The binder covers a largely hydrophobic patch of helices and loops, edged by glutamates, on a GntR family transcriptional regulator from Eubacteriales. The sequence used may represent just one domain of that protein.

Target sequence: MFSIDVSGREPIYIQIEKSIIKFINLGIYEENSPLPSVRSLAMELGINPNTVSKAYRDLEQQGVIYTIAGKGVFVNKTELESVHEKIASQIKAVVSDAKMAGMNKNDVVDIVNGVWRKSDD

Starting minibinder, 93 residues: SDLLELIEELIDALDDPDAREMKRILKRLKRLLKEAFKFAPPEARPAILRRFYNRYEPAFRPFERFYRRYRRGDRELTDEDRDAVRFFKRLLQ

The predicted pose of the binder on its target:
Amino acid sequence: MFSIDVSGREPIYIQIEKSIIKFINLGIYEENSPLPSVRSLAMELGINPNTVSKAYRDLEQQGVIYTIAGKGVFVNKTELESVHEKIASQIKAVVSDAKMAGMNKNDVVDIVNGVWRKSDD
Amino acid sequence: SDLLELIEELIDALDDPDAREMKRILKRLKRLLKEAFKFAPPEARPAILRRFYNRYEPAFRPFERFYRRYRRGDRELTDEDRDAVRFFKRLLQ
Repeated sequence: MFSIDVSGREPIYIQIEKSIIKFINLGIYEENSPLPSVRSLAMELGINPNTVSKAYRDLEQQGVIYTIAGKGVFVNKTELESVHEKIASQIKAVVSDAKMAGMNKNDVVDIVNGVWRKSDD
Repeated sequence: SDLLELIEELIDALDDPDAREMKRILKRLKRLLKEAFKFAPPEARPAILRRFYNRYEPAFRPFERFYRRYRRGDRELTDEDRDAVRFFKRLLQ
């Protein structure tokens, strides 16, 4: 077992993959958003195009992106959990806890209405 | 409107200890957006800013309102300002 070597910096193609996944998860890139060409991204990052090509192939195999010949590379609808889905799960868990603790449904609804009171701002 | 301009102006203006956490979060947002620009052609960069603002508009509007108050000399943070900071802090973890 080895734990000391943080010099195992991730390969550049992994860093590209993680960045693209991060932007998708944050909602910066939507389904069907265009991504730069391999050549364009390699030029922007100052790296070998083969490195970008490897990242794109890996992401395509994972279903994160897709390619349309003659048109380019695009974000796919994936299994990645969006910010909205993550928040929805947290709301469900908290509301379930409130129910198990014996809170009245109307009390929970009143809290929601208080948070969403927009016209008084 | 230019989300980066708002972020940069706030970063430069904020000097109050009470706004220190807001300044930290704004710096992280700036870094995120500049990183995202590297993964997009230059002509798509305005759309990235617009999309990100629109997606989190309820959290960006408190920053806009705070900046307007700040320019008039009002340095008080509201609960809504603190909620926006807390949201982005969680978002960027």

Binder helix 2 lies across target F23 and its neighbours, helix 3 follows the target loop from G27 to E30, and helix 4 meets target L26 and V83. All structures and binding effects here are predicted by a model, and none has been measured. Substitutions are always in the binder, and each candidate is compared with the parent, the best design so far.

## Candidate 1: E35L

Binder E35, on helix 2, only grazes target K22 and F23. Changing it to leucine is predicted to be strongly beneficial, and this candidate becomes the parent. The leucine sits against target F2, S3 and F23, while binder L32 and L92 also pick up target F2. Replacing a charge with a nonpolar side chain probably lets a hydrophobic cluster form around the two phenylalanines.

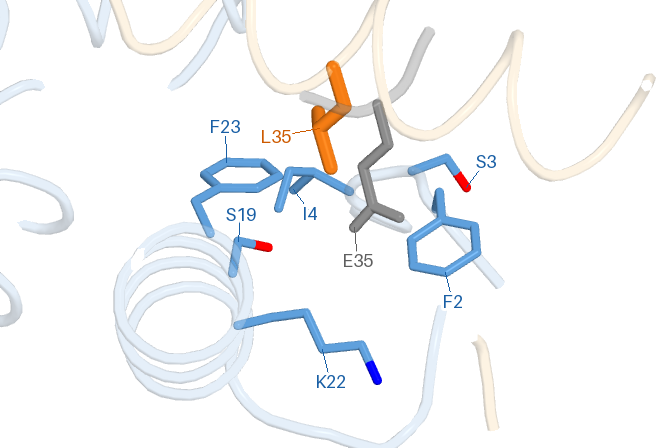
E35L beside target F2, S3 and F23, with the old side chain gray, the new one orange and target residues blue. Dashes in these pictures mark polar contacts in a single prediction; the text follows the consensus of the predictions, so the two can differ.

## Candidate 2: R28Q/L35S

Binder R28 rests on target F2, and binder L35 touches target F2, S3 and F23. The pair underperforms in silico and is dropped. The glutamine just brushes target M1. The serine keeps target F2 and hydrogen-bonds to its backbone but gives up S3 and F23. That bond may be poor compensation for the lost packing, though R28Q could contribute.

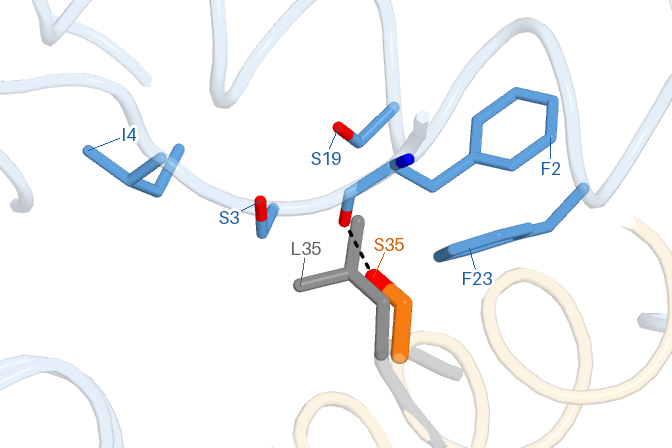
L35S with target F2, S3 and F23.

## Candidate 3: P41M

Binder P41, in the loop after helix 2, lies against target P34. Methionine is predicted to be neutral, so the parent stays. The contact moves to target P36, apparently trading one modest nonpolar interaction for another.

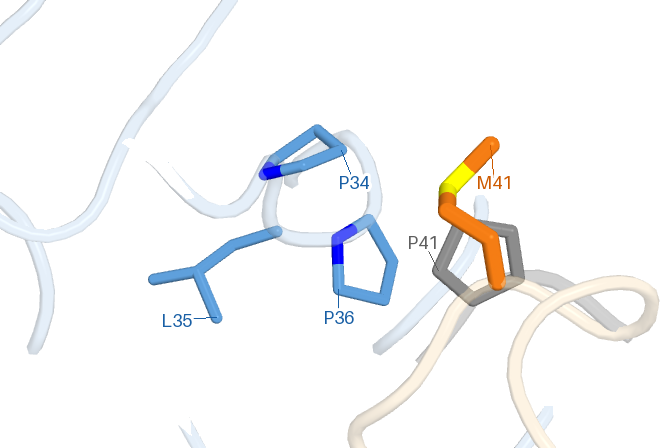
P41M next to target P34, L35 and P36.

## Candidate 4: A36P/R51E/R55F

Binder A36 contacts target F23 and I28, and binder R55 leans on target G27. Binder R51 hydrogen-bonds to the target I28 backbone and forms a salt bridge with target E30. The combination is predicted to be severely deleterious and is discarded. No reliable bound pose emerges. Proline could distort helix 2 and glutamate could repel target E30, but the three effects cannot be separated.

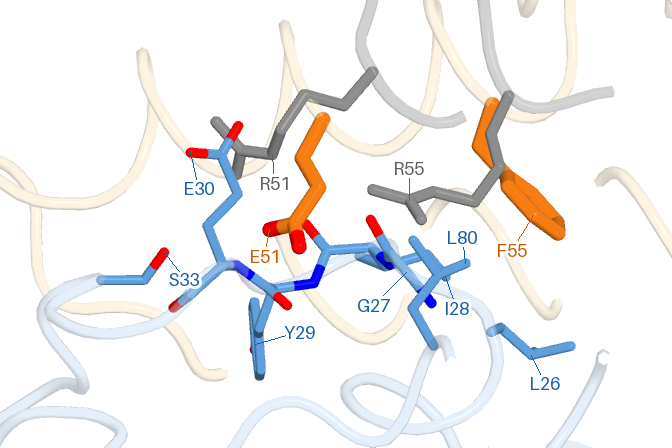
R51E and R55F laid onto the parent's pose, near target G27, I28 and E30.

## Candidate 5: F39M/R90F

Binder F39 occupies a pocket formed by target I16, S19, I20, F23, L41 and L45, while binder R90 has no lasting target contact. This candidate outperforms the parent in silico and replaces it. Methionine keeps most of the pocket contacts, and the new phenylalanine reaches target I87 and Q90. Binder A36 gains a backbone hydrogen bond to target Y29, which binder A40 now touches too. A flexible pocket residue may let helix 2 settle, or the added helix 4 packing may be what helps.

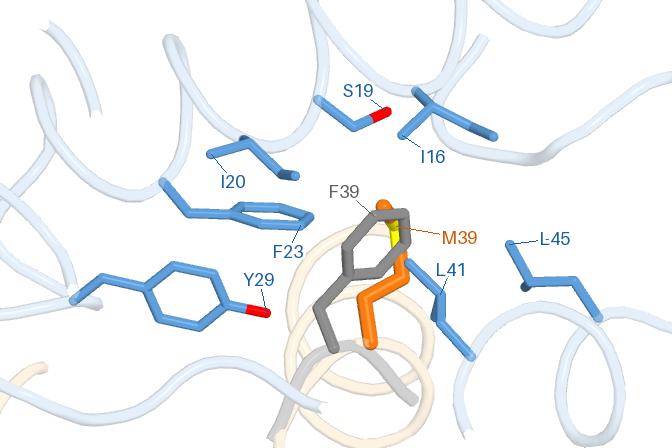
F39M among target I16, S19, I20, F23 and L41.

## Candidate 6: R28Y/A40Y

In this parent, binder R28 skims target F2 and binder A40 sits against target Y29. The double tyrosine underperforms badly in silico and is not kept. Its position on the target is too uncertain to read contacts from. One plausible cause is that a ring cannot fit where alanine meets target Y29.

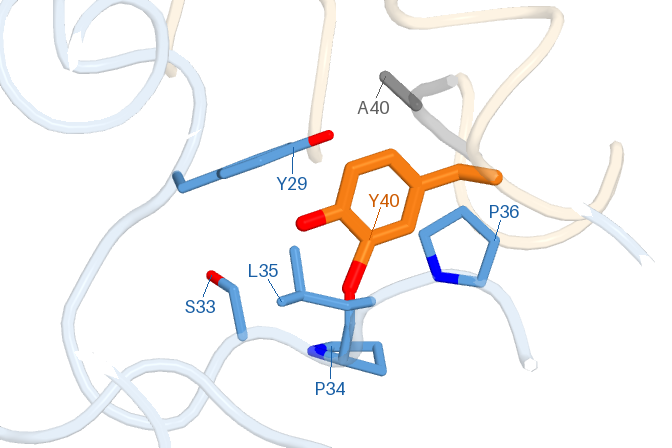
A40Y with target Y29, P34, L35 and P36.

## Candidate 7: R51H

Binder R51 touches target I28 and E30, with a hydrogen bond to the backbone of the first and a salt bridge to the second. Histidine is predicted to be deleterious, so arginine stays. Only the packing against target E30 survives. Shorter and mostly uncharged, histidine seems unable to supply either polar interaction.

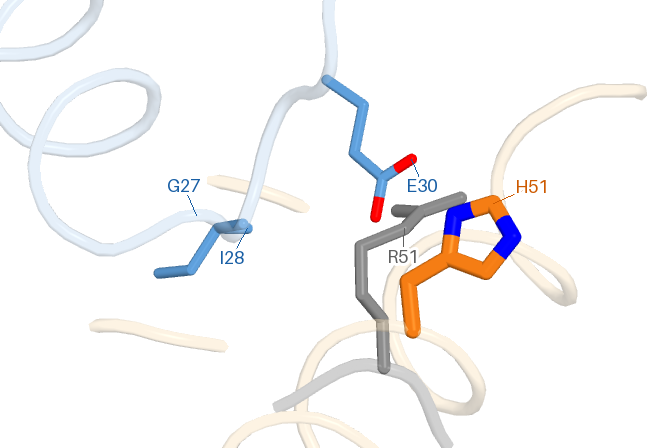
R51H beside target G27, I28 and E30.

## Candidate 8: D2N/R31S/F37V

Binder D2 and F37 make no consistent target contact, and binder R31 only brushes target M1 and F2. In silico the triple outperforms the parent, and all three substitutions carry forward. The serine lies against target F2 and hydrogen-bonds to its backbone, while the other two positions remain off the interface. Securing the target's N-terminus is the likeliest explanation, although R31S is not tested alone.

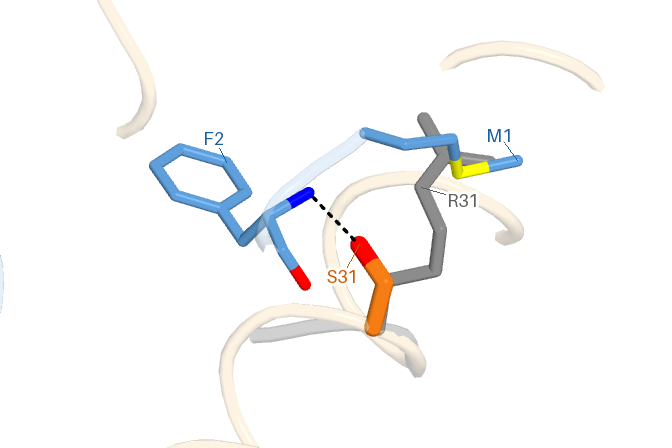
R31S with target M1 and F2.

## Candidate 9: L91I

Binder L91 contacts target L26 and V83, and its backbone hydrogen-bonds to target K22. The substitution is predicted to be neutral and is not adopted. Isoleucine preserves all these interactions, presumably because it offers the same nonpolar bulk.

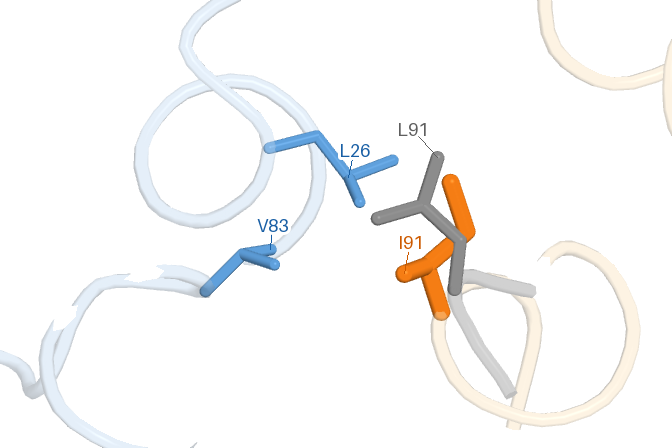
L91I alongside target L26 and V83.

## Candidate 10: P41I/F90Y

Binder P41 now lies along target P34, L35 and P36, and binder F90 rests on target I87. The candidate comes out level in silico, leaving the parent in place. Isoleucine covers the same loop, and tyrosine keeps target I87 while adding a hydrogen bond to target Q90. If that bond is exposed, competition from water could explain its lack of benefit.

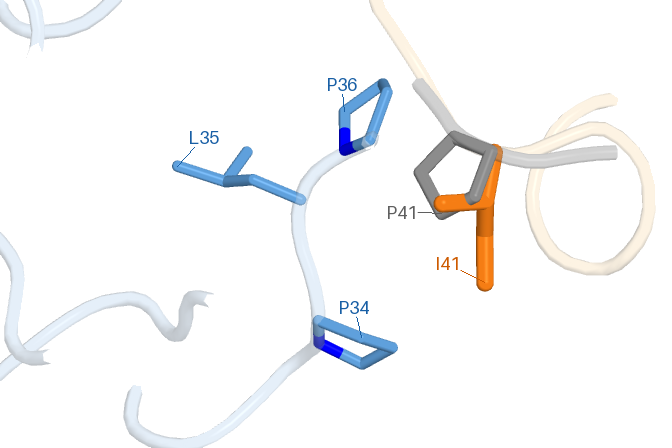
P41I against target P34, L35 and P36.

## Candidate 11: L32F/V37E/R45I

Binder L32 touches target F2, F23 and L26, binder V37 is off the interface, and binder R45 forms a salt bridge with target E44. Together the substitutions are predicted to be deleterious, and none is kept. Phenylalanine adds target I28 and glutamate finds no partner. The salt bridge disappears, as do the links from binder A36 and A40 to target Y29. Either the lost charge pair or a shift around the larger ring could be responsible.

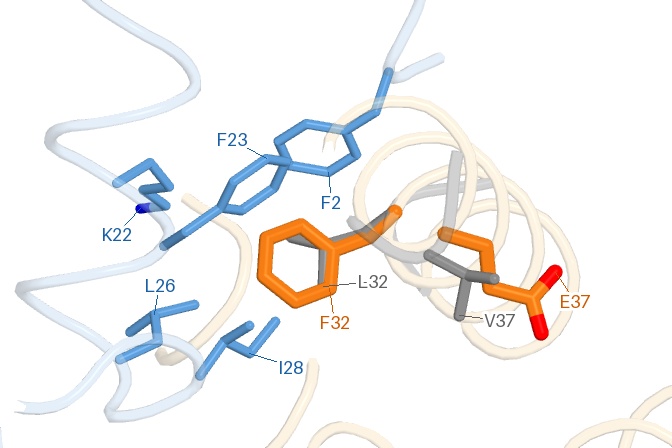
L32F and V37E, shown with target F2, F23, L26 and I28.

## Candidate 12: L32F/R55Y/L91F

Binder L32 sits among target F2, F23 and L26, binder R55 meets target G27, and binder L91 spans target L26 and V83. This aromatic set underperforms in silico and is dropped. Binder F32 adds target K22 and I28, but the tyrosine leaves target G27 and binder F91 loses target V83. Binder S31 also loses its hydrogen bond, suggesting that the added bulk displaces neighbouring contacts.

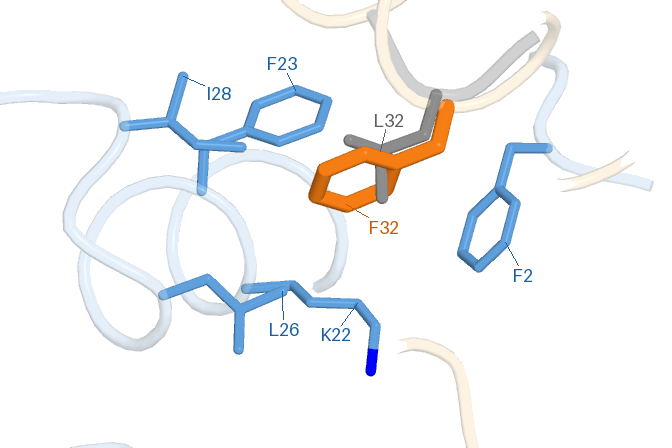
L32F among target F2, K22, F23, L26 and I28.

## Candidate 13: A36F/Y56R

Binder A36 is tucked against target F23 and makes a backbone hydrogen bond to target Y29. Binder Y56 hydrogen-bonds to the target L26 backbone. The pair is predicted to be strongly deleterious and is rejected. Without a dependable model of the complex, the cause is uncertain: phenylalanine may overfill the alanine's space, and arginine may forfeit the tyrosine's bond.

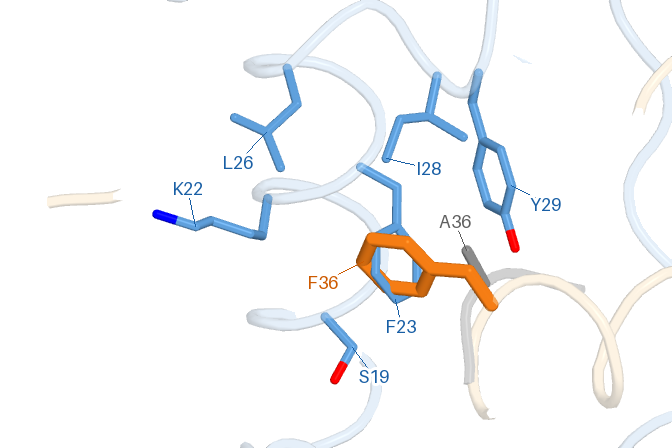
A36F laid onto the parent's pose, near target F23, I28 and Y29.

## Candidate 14: R28M/A44I

Binder R28 makes glancing contact with target M1 and F2, while binder A44 has no regular partner. The predicted effect is neutral, and the parent stands. Methionine settles on target F2 and isoleucine on target P34, but binder K38 loses target E44. These peripheral changes may simply be small or cancel out.

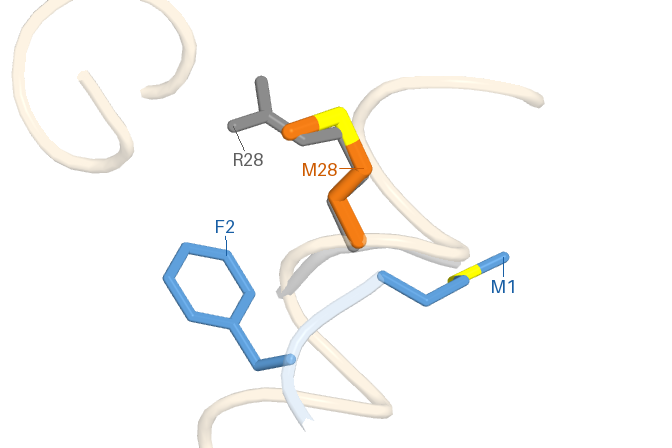
R28M next to target M1 and F2.

## Candidate 15: M39I/R45I

Binder M39 reaches target I16, S19, I20 and L41, and binder R45 pairs with target E44. This candidate underperforms by a wide margin in silico and is discarded. Binder I39 retains only target L41, and both its backbone bond to target Y29 and the salt bridge from position 45 are gone. A shorter, beta-branched side chain probably cannot enter the pocket as methionine or phenylalanine does, though R45I may share the blame.

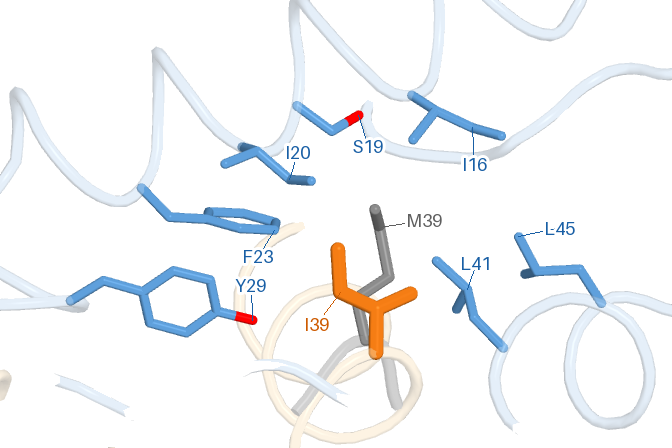
M39I with target I16, S19, I20, Y29 and L41.

## Candidate 16: K38Y/R55E/L91V

Binder K38 lies over target E44 and L45, binder R55 over target G27, and binder L91 against target L26 and V83. The set is predicted to be deleterious, so the parent remains. Tyrosine adds a hydrogen bond to the target E44 backbone, but glutamate leaves target G27 and valine no longer reaches target V83. Those losses plausibly outweigh the new bond.

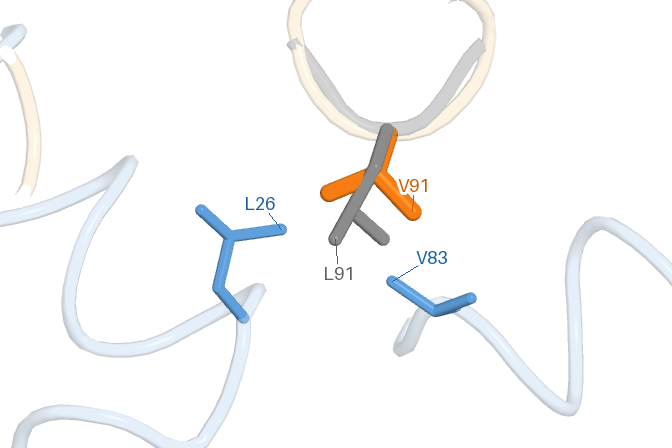
L91V beside target L26 and V83.

## Candidate 17: R51Q/E80Y

Binder R51 engages the target I28 backbone and the charge of target E30, while binder E80 grazes target K118 and S119. In silico the candidate roughly matches the parent, which is retained. Glutamine loses the salt bridge but keeps the hydrogen bond, and tyrosine finds target D120. Set beside R51H, this suggests the backbone bond matters more than the charge, unless E80Y is masking a loss.

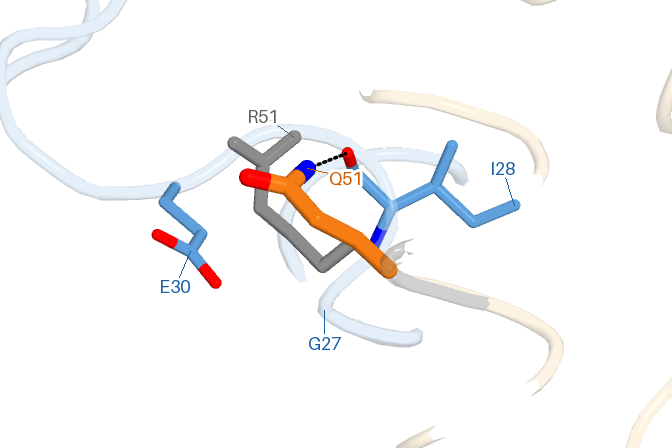
R51Q near target G27, I28 and E30.

## Candidate 18: L32F/A36L

Binder L32 and A36 both touch target F23. The leucine also meets target F2 and L26, and the alanine's backbone bonds to target Y29. Enlarging both is predicted to be deleterious, and neither change is kept. Each new side chain reaches target I28, but the bond to target Y29 is lost, along with the one from binder S31 to target F2. Extra volume likely pushes helix 2 out of its close fit.

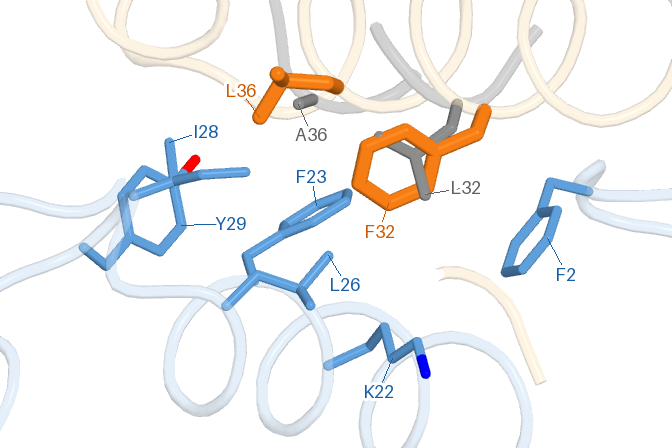
L32F and A36L with target F2, F23, L26, I28 and Y29.

## Candidate 19: E43A/F90Y

Binder E43 scarcely reaches target P34, and binder F90 contacts target I87. The pair is predicted to be neutral and is not carried forward. Alanine has no stable target contact and tyrosine still rests on target I87, so either ring appears to serve there.

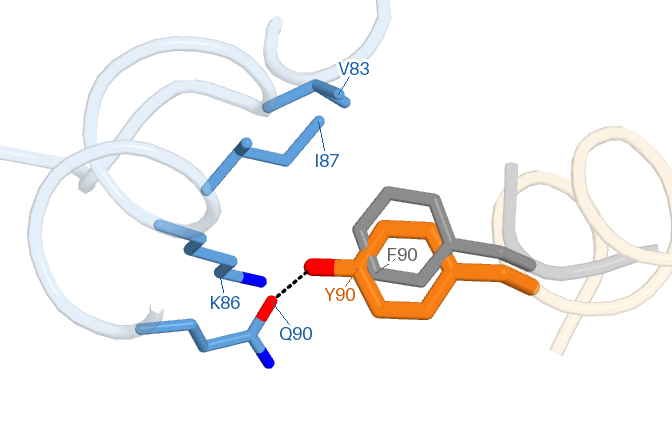
F90Y with target V83, K86, I87 and Q90.

## What the target wants

The best design overall is candidate 8, which carries D2N/R31S/E35L/F37V/F39M/R90F and far outperforms the starting design in silico.

Final sequence: SNLLELIEELIDALDDPDAREMKRILKRLKSLLKLAVKMAPPEARPAILRRFYNRYEPAFRPFERFYRRYRRGDRELTDEDRDAVRFFKFLLQ

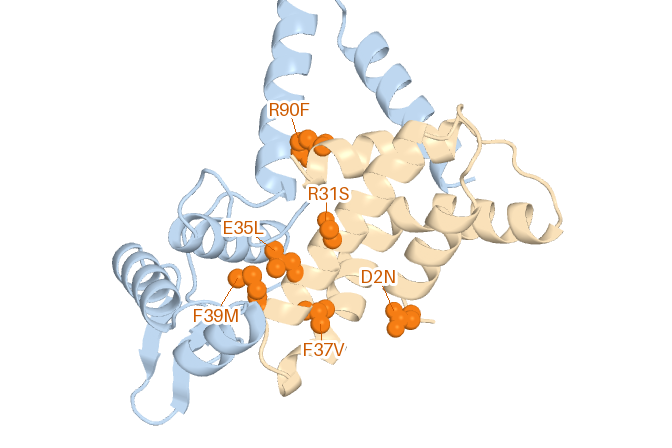
The final complex, with the target pale blue, the binder pale orange and side chains that differ from the start as orange spheres.

The predictions favor a closely fitted, mostly nonpolar face on binder helix 2. Leucine at position 35, against target F2 and F23, has the clearest support because it helps as a single substitution. Position 39 suits a hydrophobic residue that reaches target I16 and I20, such as methionine or phenylalanine. Around these, the favored arrangement is leucine at 32, alanine at 36 and 40, and serine at 31 to bond with the target's N-terminal backbone.

On binder helix 3, the models favor a hydrogen-bond donor at 51 that reaches the target I28 backbone, either arginine or apparently glutamine. They also support keeping binder R45, R55 and Y56, although these are only changed alongside other positions. On helix 4, leucine or isoleucine suits 91, and phenylalanine or tyrosine at 90 covers target I87.

The predictions argue against glutamate or serine at binder position 35, histidine at 51, isoleucine at 39, proline at 36, and added bulk at 32, 36 or 40, with much of that evidence coming from combined substitutions. Extra contacts at the rim often bring no predicted gain, so preserving the central fit and the backbone hydrogen bonds comes first.